# Substitutions in a nanobody against bacterial endonuclease IV

The starting design was a nanobody (VHH) modelled against bacterial endonuclease IV, a DNA repair enzyme.

Target: MKYVGAHVSASGGLANAAIRAAEIEATAFALFTKNQRQWRAAPLSDETIAEFKAACEKYHFGPGQILPHDSYLINLGHPVEEALEKSRDAFIDEMTRCQQLGLTLLNFHPGSHLQQIPEEECLARIAESINIALAKTEGVTAVIENTAGQGSNLGFKFEHLAAIIDGVGR

Starting nanobody: QVQLQESGGGLVQPGGSLRLSCIASGRTDDILYTGWFRQVPGKERTFVSGIDNDDDDTYYVNSVKGRFTISRDRAKNTVYLQMNSLKPEDTAVYYCAAGRTGVPYPYWGQGTQVTVSS

Predicted starting complex, target first:
Amino acid sequence: MKYVGAHVSASGGLANAAIRAAEIEATAFALFTKNQRQWRAAPLSDETIAEFKAACEKYHFGPGQILPHDSYLINLGHPVEEALEKSRDAFIDEMTRCQQLGLTLLNFHPGSHLQQIPEEECLARIAESINIALAKTEGVTAVIENTAGQGSNLGFKFEHLAAIIDGVGR
Amino acid sequence: QVQLQESGGGLVQPGGSLRLSCIASGRTDDILYTGWFRQVPGKERTFVSGIDNDDDDTYYVNSVKGRFTISRDRAKNTVYLQMNSLKPEDTAVYYCAAGRTGVPYPYWGQGTQVTVSS
Repeated sequence: MKYVGAHVSASGGLANAAIRAAEIEATAFALFTKNQRQWRAAPLSDETIAEFKAACEKYHFGPGQILPHDSYLINLGHPVEEALEKSRDAFIDEMTRCQQLGLTLLNFHPGSHLQQIPEEECLARIAESINIALAKTEGVTAVIENTAGQGSNLGFKFEHLAAIIDGVGR
Repeated sequence: QVQLQESGGGLVQPGGSLRLSCIASGRTDDILYTGWFRQVPGKERTFVSGIDNDDDDTYYVNSVKGRFTISRDRAKNTVYLQMNSLKPEDTAVYYCAAGRTGVPYPYWGQGTQVTVSS
């Protein structure tokens, strides 16, 4: 079965993303599970989780039809240790939110070396970041988004993707 | 579009101080973070320090920690880099850069020269 999806707003509550996708007759959707302009959000309440799952059931969106995306603030290969740890914590939170919502995918951008560390080291940091997050979560696949090759971004060449995958212990 | 303009560079003796300013104009409401990069001739621009727009958390490469301080004046759309205890190896063109969704640093200023010499 083929699905056609759109990125939809979760403004006013995560359940609204499913409602908005249904309103435009989409059969799949992408969303952010928290404000992509902020590092932190309140933990998901049981009520929020239940409302999201109910809306997805009502409008027939299974986990294979929903693609959350991590915040663009996150850099899993950041050359500065404090910034890297902040990104790792935020990514774990993103993966945890997906797990809580019954979602099985999380799309993300690998990271950028900011010309401060070699590409090989940055790719190793990205792989370690993924391994840390996978160790703390279950049932969520980290989906590497192929980037457009801008600036110091990594993940736009097959060699970058292969290095990250080789470094992931799963 | 976002435009960035640096100022405050110059010639200073070792151990001296300078304060760089980066004024942002245009669509500044979309800026997620601001950083300073520096470039020595023959090398690529490298990250020095950054500040997140959301929570004003700051980051520094090890070579400048304790000597440089990044800060922001939101009312003026200005980010500062206070550089103390300057060393000859800090000599470079300093660039202000700003990040938006999808691209780490798409916007750049034209640069300001900092020269640390006796």

Numbering is sequential along each chain. The nanobody's CDR1 lay against target R37 and L73, CDR2 against target Q38, W39 and the helix bearing E82, A83 and K86, and CDR3 against target Y72, L114 and N153. Framework residues met target V80, E82 and L114 to Q116.

All structures and outcomes were computed, and none was measured experimentally. Each trial made nanobody substitutions in the parent sequence, meaning the best design up to that point.

## Trial 1: D55W

D55 in CDR2 formed a salt bridge with target K86. Relative to the parent sequence, D55W greatly weakened the predicted association. No reliable pose emerged, so the cost of trading a small acid for a bulky ring can only be inferred.

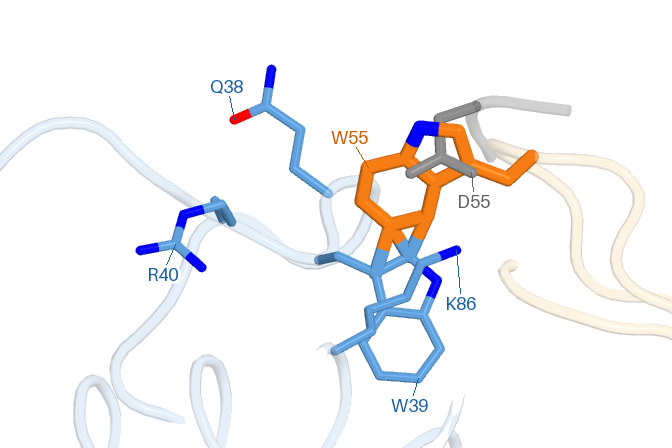
D55W near target Q38, W39, R40 and K86, with the old side chain gray, the new one orange and the target blue. In every panel, a dashed line is a polar contact in that particular model; the text goes by what most predictions agree on, which may be fewer bonds.

## Trial 2: D57E

D57 in CDR2 also paired with target K86. The modelled interaction suffered with D57E. Glutamate kept the salt bridge and packed against the lysine, so the contacts do not explain the loss, though the longer chain may cost more to hold still.

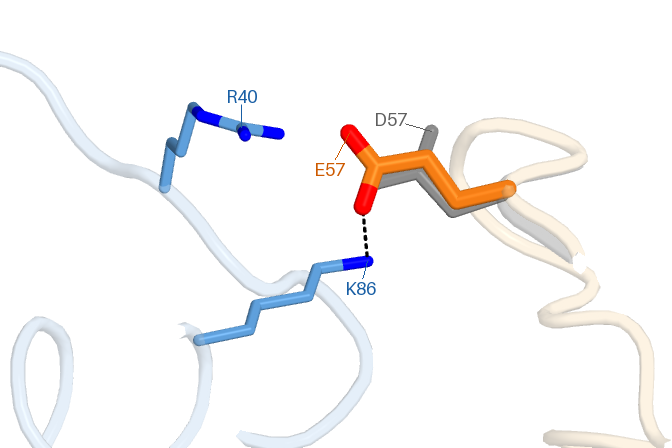
D57E near target R40 and K86.

## Trial 3: D55E

D55E lengthened the acid bridging to target K86. According to the model, it likely diminished binding. E55 kept that bridge, added one to target R40 and touched W39, but nanobody Y59 lost its hydrogen bond to K86. Charge alone was apparently not enough.

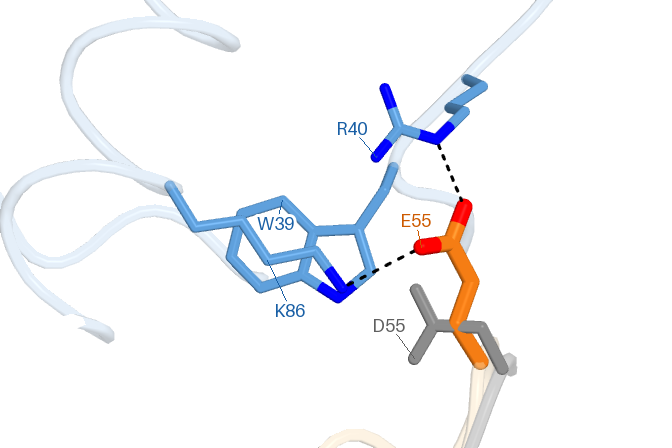
D55E near target W39, R40 and K86.

## Trial 4: R100F

R100 in CDR3 had no lasting contact with the target. R100F strengthened the predicted association and was carried forward. F100 made no lasting contact either, so any effect was probably indirect, perhaps through loop shape or reduced positive charge.

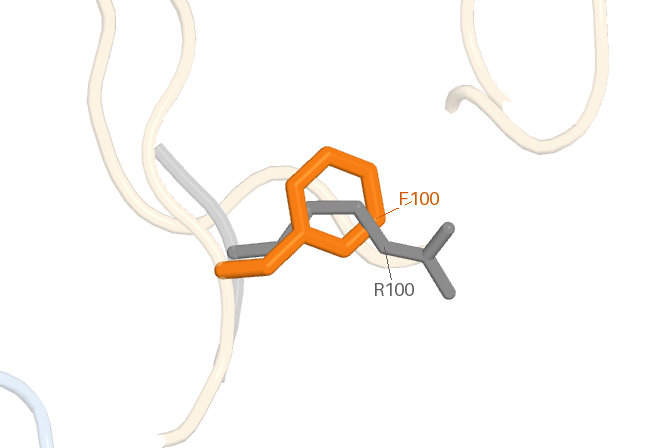
R100F, with no target residue close enough to draw.

## Trial 5: D29E, D52Y, V103P, P106D

The backbone of D29 in CDR1 hydrogen-bonded to target R37, while D52 in CDR2 bonded to target W39 and bridged to K86. In CDR3, V103 grazed target N153 and P106 was free. The computed interaction benefited, and all four substitutions entered the parent sequence.

Y52 packed on target W39 and K86, P103 settled against N75, G111 and S112, and E29 and D106 held no contacts. Nanobody Y59 exchanged its K86 hydrogen bond for packing on H78 and V80. Broader packing may have outweighed the lost polar bonds, but no substitution was tested alone.

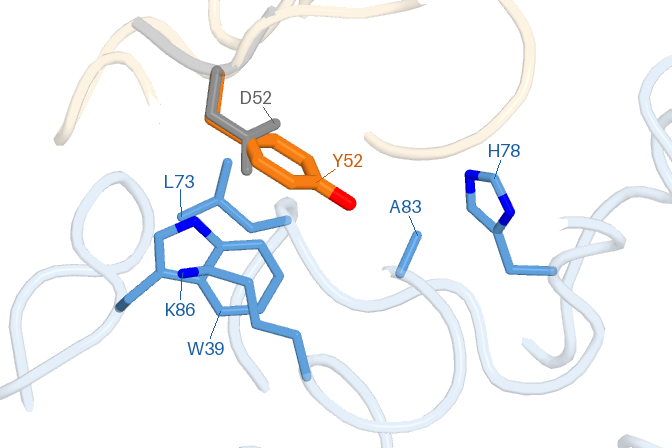
D52Y near target W39, L73, H78, A83 and K86.

## Trial 6: D57Q, G102L, Y105V

D57 bridged to target K86. In CDR3, G102 skimmed target Y72 and H109, and Y105 rested on L114. The model suggested that this set diminished binding. Q57 made only a hydrogen bond in place of the salt bridge, V105 left L114, and L102 took over target N75 from nanobody P103. Any of these could have contributed.

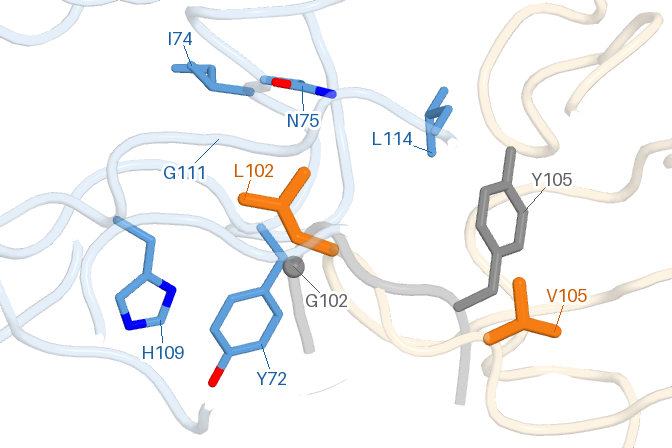
G102L and Y105V near target Y72, N75, H109 and L114.

## Trial 7: D55N, Y59F, T101S, Y105F

D55 paired with target K86, Y59 in CDR2 covered H78, V80 and A83, T101 in CDR3 brushed Y72 and H109, and Y105 lay on L114. Together the substitutions sharply weakened the predicted association. N55 lost the salt bridge and F59 lost H78, while S101 packed on Y72 and F105 retained L114. The missing charge is a plausible but unisolated cause.

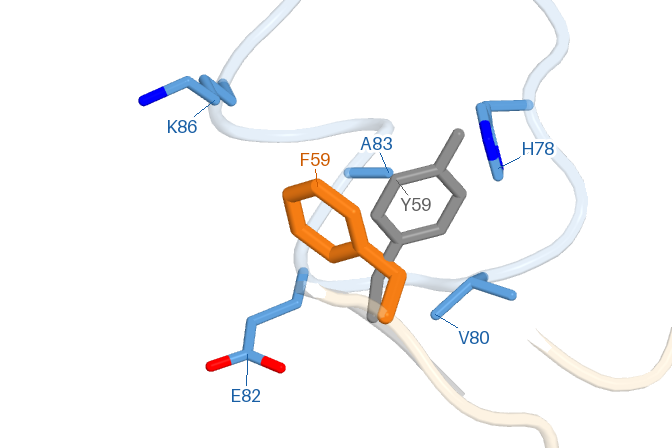
Y59F near target H78, V80, E82, A83 and K86.

## Trial 8: D55T

D55T put a small neutral residue in place of the acid facing target K86. The modelled interaction suffered badly. T55 only grazed target W39, suggesting that small size could not replace the link to the lysine.

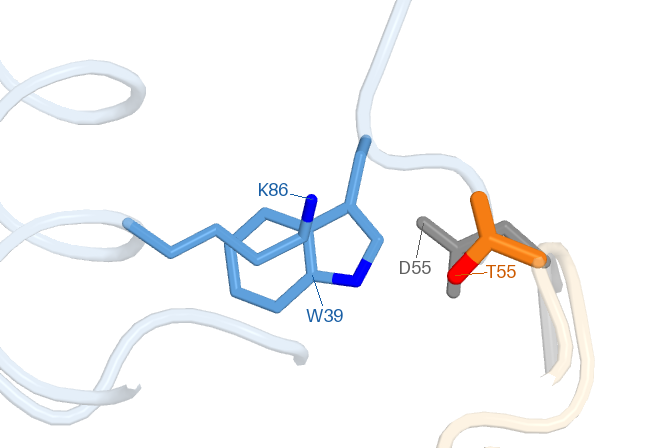
D55T near target W39 and K86.

## Trial 9: T101W

T101 lightly touched target Y72 and H109. By the model's account, T101W likely had no appreciable effect on binding, and it was not kept. The indole packed on Y72, so the site seemed to accept bulk without rewarding it.

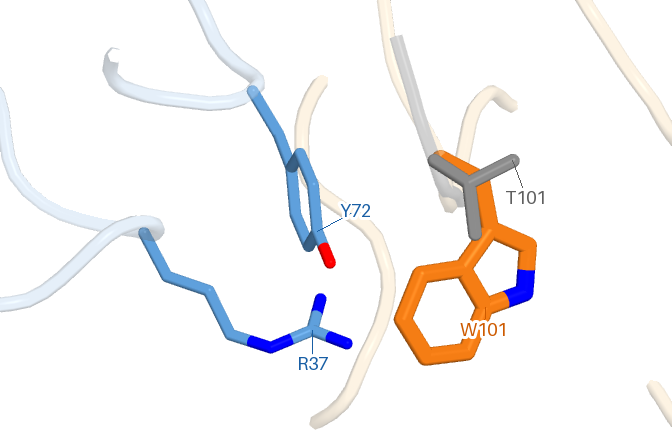
T101W near target R37 and Y72.

## Trial 10: T101N, P103L, P104S

T101 skimmed target Y72 and H109, P103 packed on N75, G111 and S112, and P104 grazed N153. These CDR3 substitutions left the predicted association essentially unaltered, and the parent sequence stayed. N101 remained peripheral and S104 lost contact. L103 packed on target H109, G111 and S112, and backbone hydrogen bonds formed to S112 and Y72. Gains and losses may have cancelled.

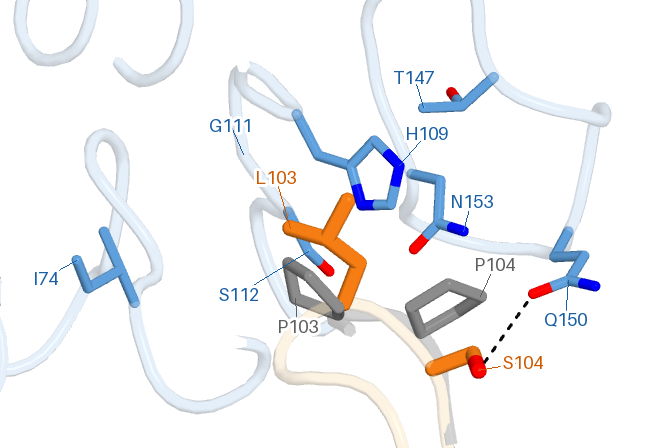
P103L and P104S near target H109, G111, S112 and N153.

## Trial 11: I31W, T34S, P104T

I31 and T34 in CDR1 made no lasting target contact, and P104 only brushed target N153. The computed interaction benefited, and this variant became the parent sequence. W31 and S34 stayed off the target, while T104 hydrogen-bonded to S152 and packed on N153. A short hydroxyl side chain plausibly suits that polar loop, although the CDR1 substitutions may have helped indirectly.

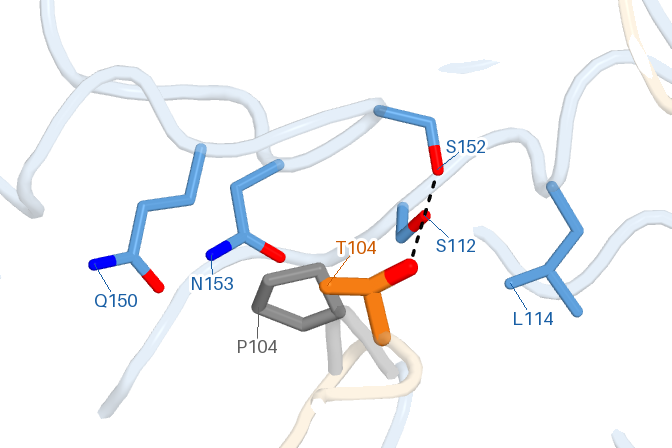
P104T near target Q150, S152 and N153.

## Trial 12: T104Q, Y105F, D106W

T104 engaged target S152 and N153, Y105 lay on L114, and D106 was free. The model indicated that these substitutions likely reduced binding. Q104 kept N153 but lost the S152 hydrogen bond, F105 stayed on L114, and W106 reached Q150. The added packing may not have repaid the lost bond.

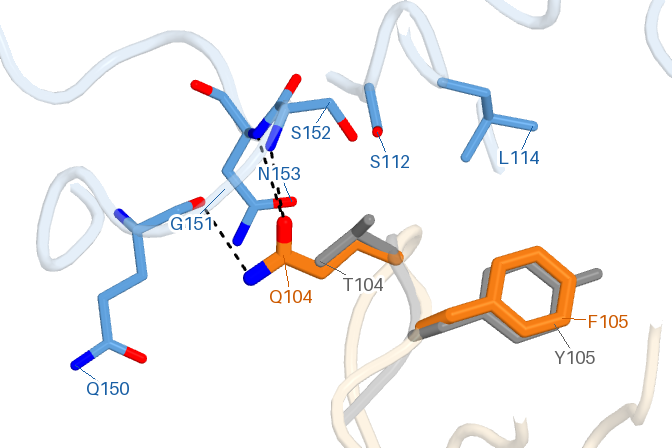
T104Q and Y105F near target L114, Q150, S152 and N153.

## Trial 13: D55Q

D55Q replaced the acid bridging to target K86 with a longer amide. It weakened the predicted association relative to the parent sequence. Q55 hydrogen-bonded to K86 and packed on W39, while nanobody Y52 slipped off K86. Keeping a polar link may explain why Q55, like E55, cost less than T55.

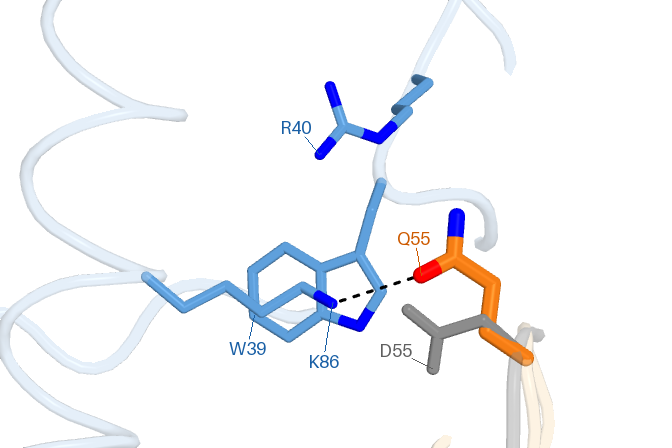
D55Q near target W39, R40 and K86.

## Trial 14: D30Y, Y33R, F100W, P103M

By now D30 in CDR1 and F100 both made backbone hydrogen bonds to target R37. Y33 grazed target L73, and P103 nestled among N75, H109, G111, S112 and N153. The modelled interaction suffered with this set. Both R37 bonds survived and R33 bonded to the target Y72 backbone, but M103 gave up S112 and N153, and nanobody F37 left target L114. Lost packing is one possible cause.

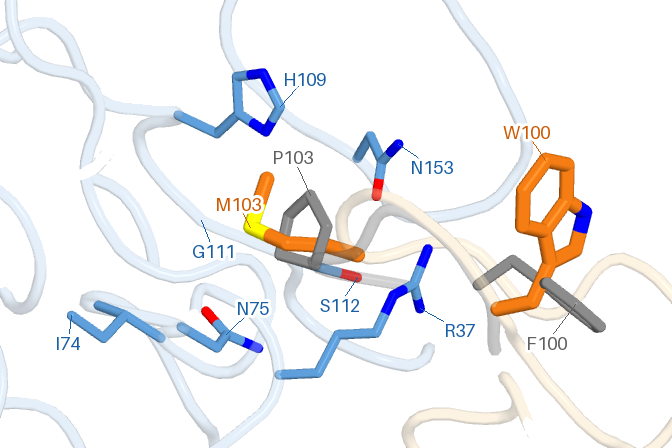
P103M and F100W near target R37, N75, H109, G111 and S112.

## Trial 15: D30Q, Y52F, D55V, Y59H

D30 bonded to target R37 through its backbone, Y52 packed on W39, L73 and K86, D55 bridged to K86, and Y59 covered H78, V80 and A83. In the model, this combination likely diminished binding severely. Q30 kept its bond, but F52 and V55 both lost K86, and H59 retained only A83. Nanobody D54 swung from target Q38 and W39 to R37, suggesting a broadly disturbed CDR2.

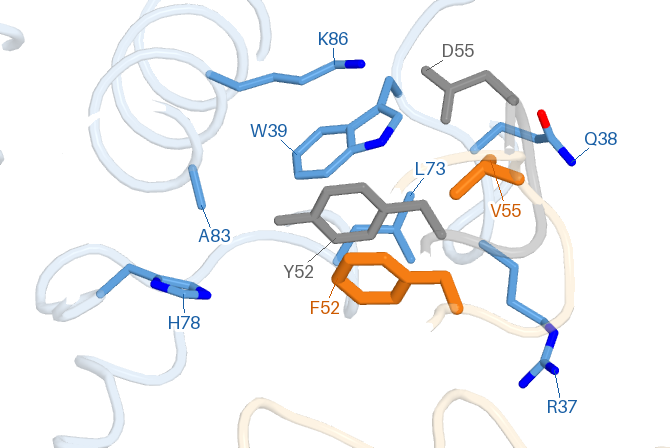
Y52F and D55V near target Q38, W39, L73 and K86.

## Trial 16: D55Y

D55Y put an aromatic ring in place of the acid paired with target K86. It greatly weakened the predicted association. Y55 packed on target Q38, W39 and L73 and bonded to the W39 backbone, but the salt bridge vanished. Nanobody Y52 also lost K86, and F47 and Y59 lost V80, so the ring may have displaced its neighbours.

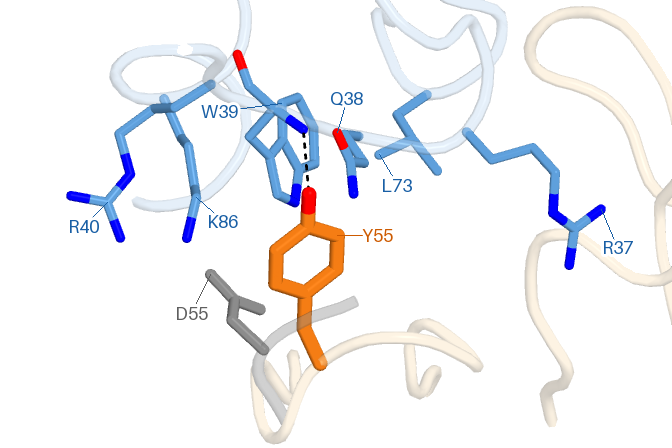
D55Y near target Q38, W39, L73 and K86.

## Trial 17: D54G, D55F, D57E

D54 in CDR2 packed on target Q38 and W39 and bonded to the W39 backbone, while D55 and D57 bridged to K86. The computed interaction suffered heavily. No dependable pose was found, leaving no contacts to interpret, though the result matched earlier losses at positions 55 and 57.

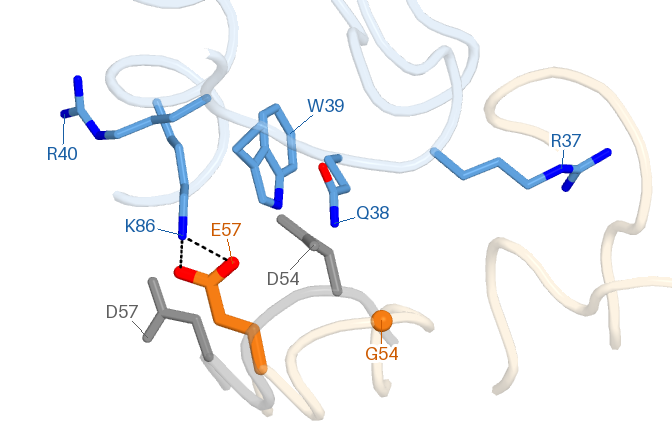
D54G and D57E near target Q38, W39, R40 and K86.

## The best design

The best design came from trial 11. It carried D29E, I31W, T34S, D52Y, R100F, V103P, P104T and P106D, had a confidently modelled interface, and was predicted to bind far better than the starting design.

Final nanobody: QVQLQESGGGLVQPGGSLRLSCIASGRTEDWLYSGWFRQVPGKERTFVSGIYNDDDDTYYVNSVKGRFTISRDRAKNTVYLQMNSLKPEDTAVYYCAAGFTGPTYDYWGQGTQVTVSS

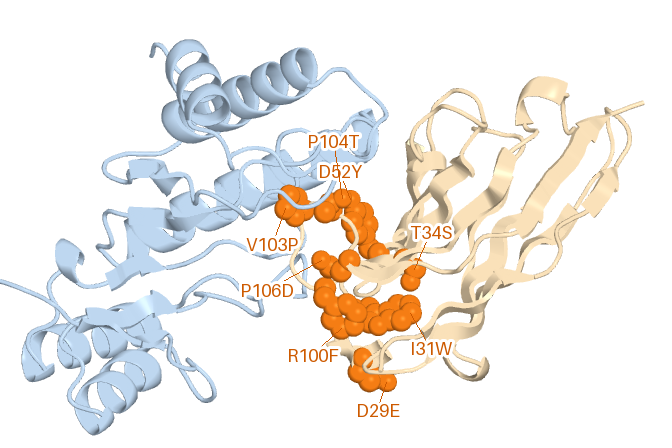
The final complex, with the target pale blue, the nanobody pale orange and side chains that differ from the start as orange spheres.

## What this target wants

The predictions favored short acids at nanobody positions 55 and 57, both facing target K86. Every variant that replaced D55 fared worse, and among single substitutions the losses were largest when no link to the lysine was seen. Even glutamate fell short at either position.

Around that pair, the favored design placed tyrosines at 52 and 59 against target W39, L73 and the H78 to A83 surface, with D54 on the W39 backbone. In CDR3 it had phenylalanine rather than arginine at 100, a compact proline at 103, threonine at 104 for target S152, and an aromatic at 105 over target L114. Of these, only position 100 was tested alone. Framework F47 on target V80 and L114, and K65 opposite target E82, contributed contacts but were never varied.

The predictions argued against neutralizing or lengthening the two acids, and against adding bulk just to gain contacts, which brought nothing at position 101 and a large loss at 55.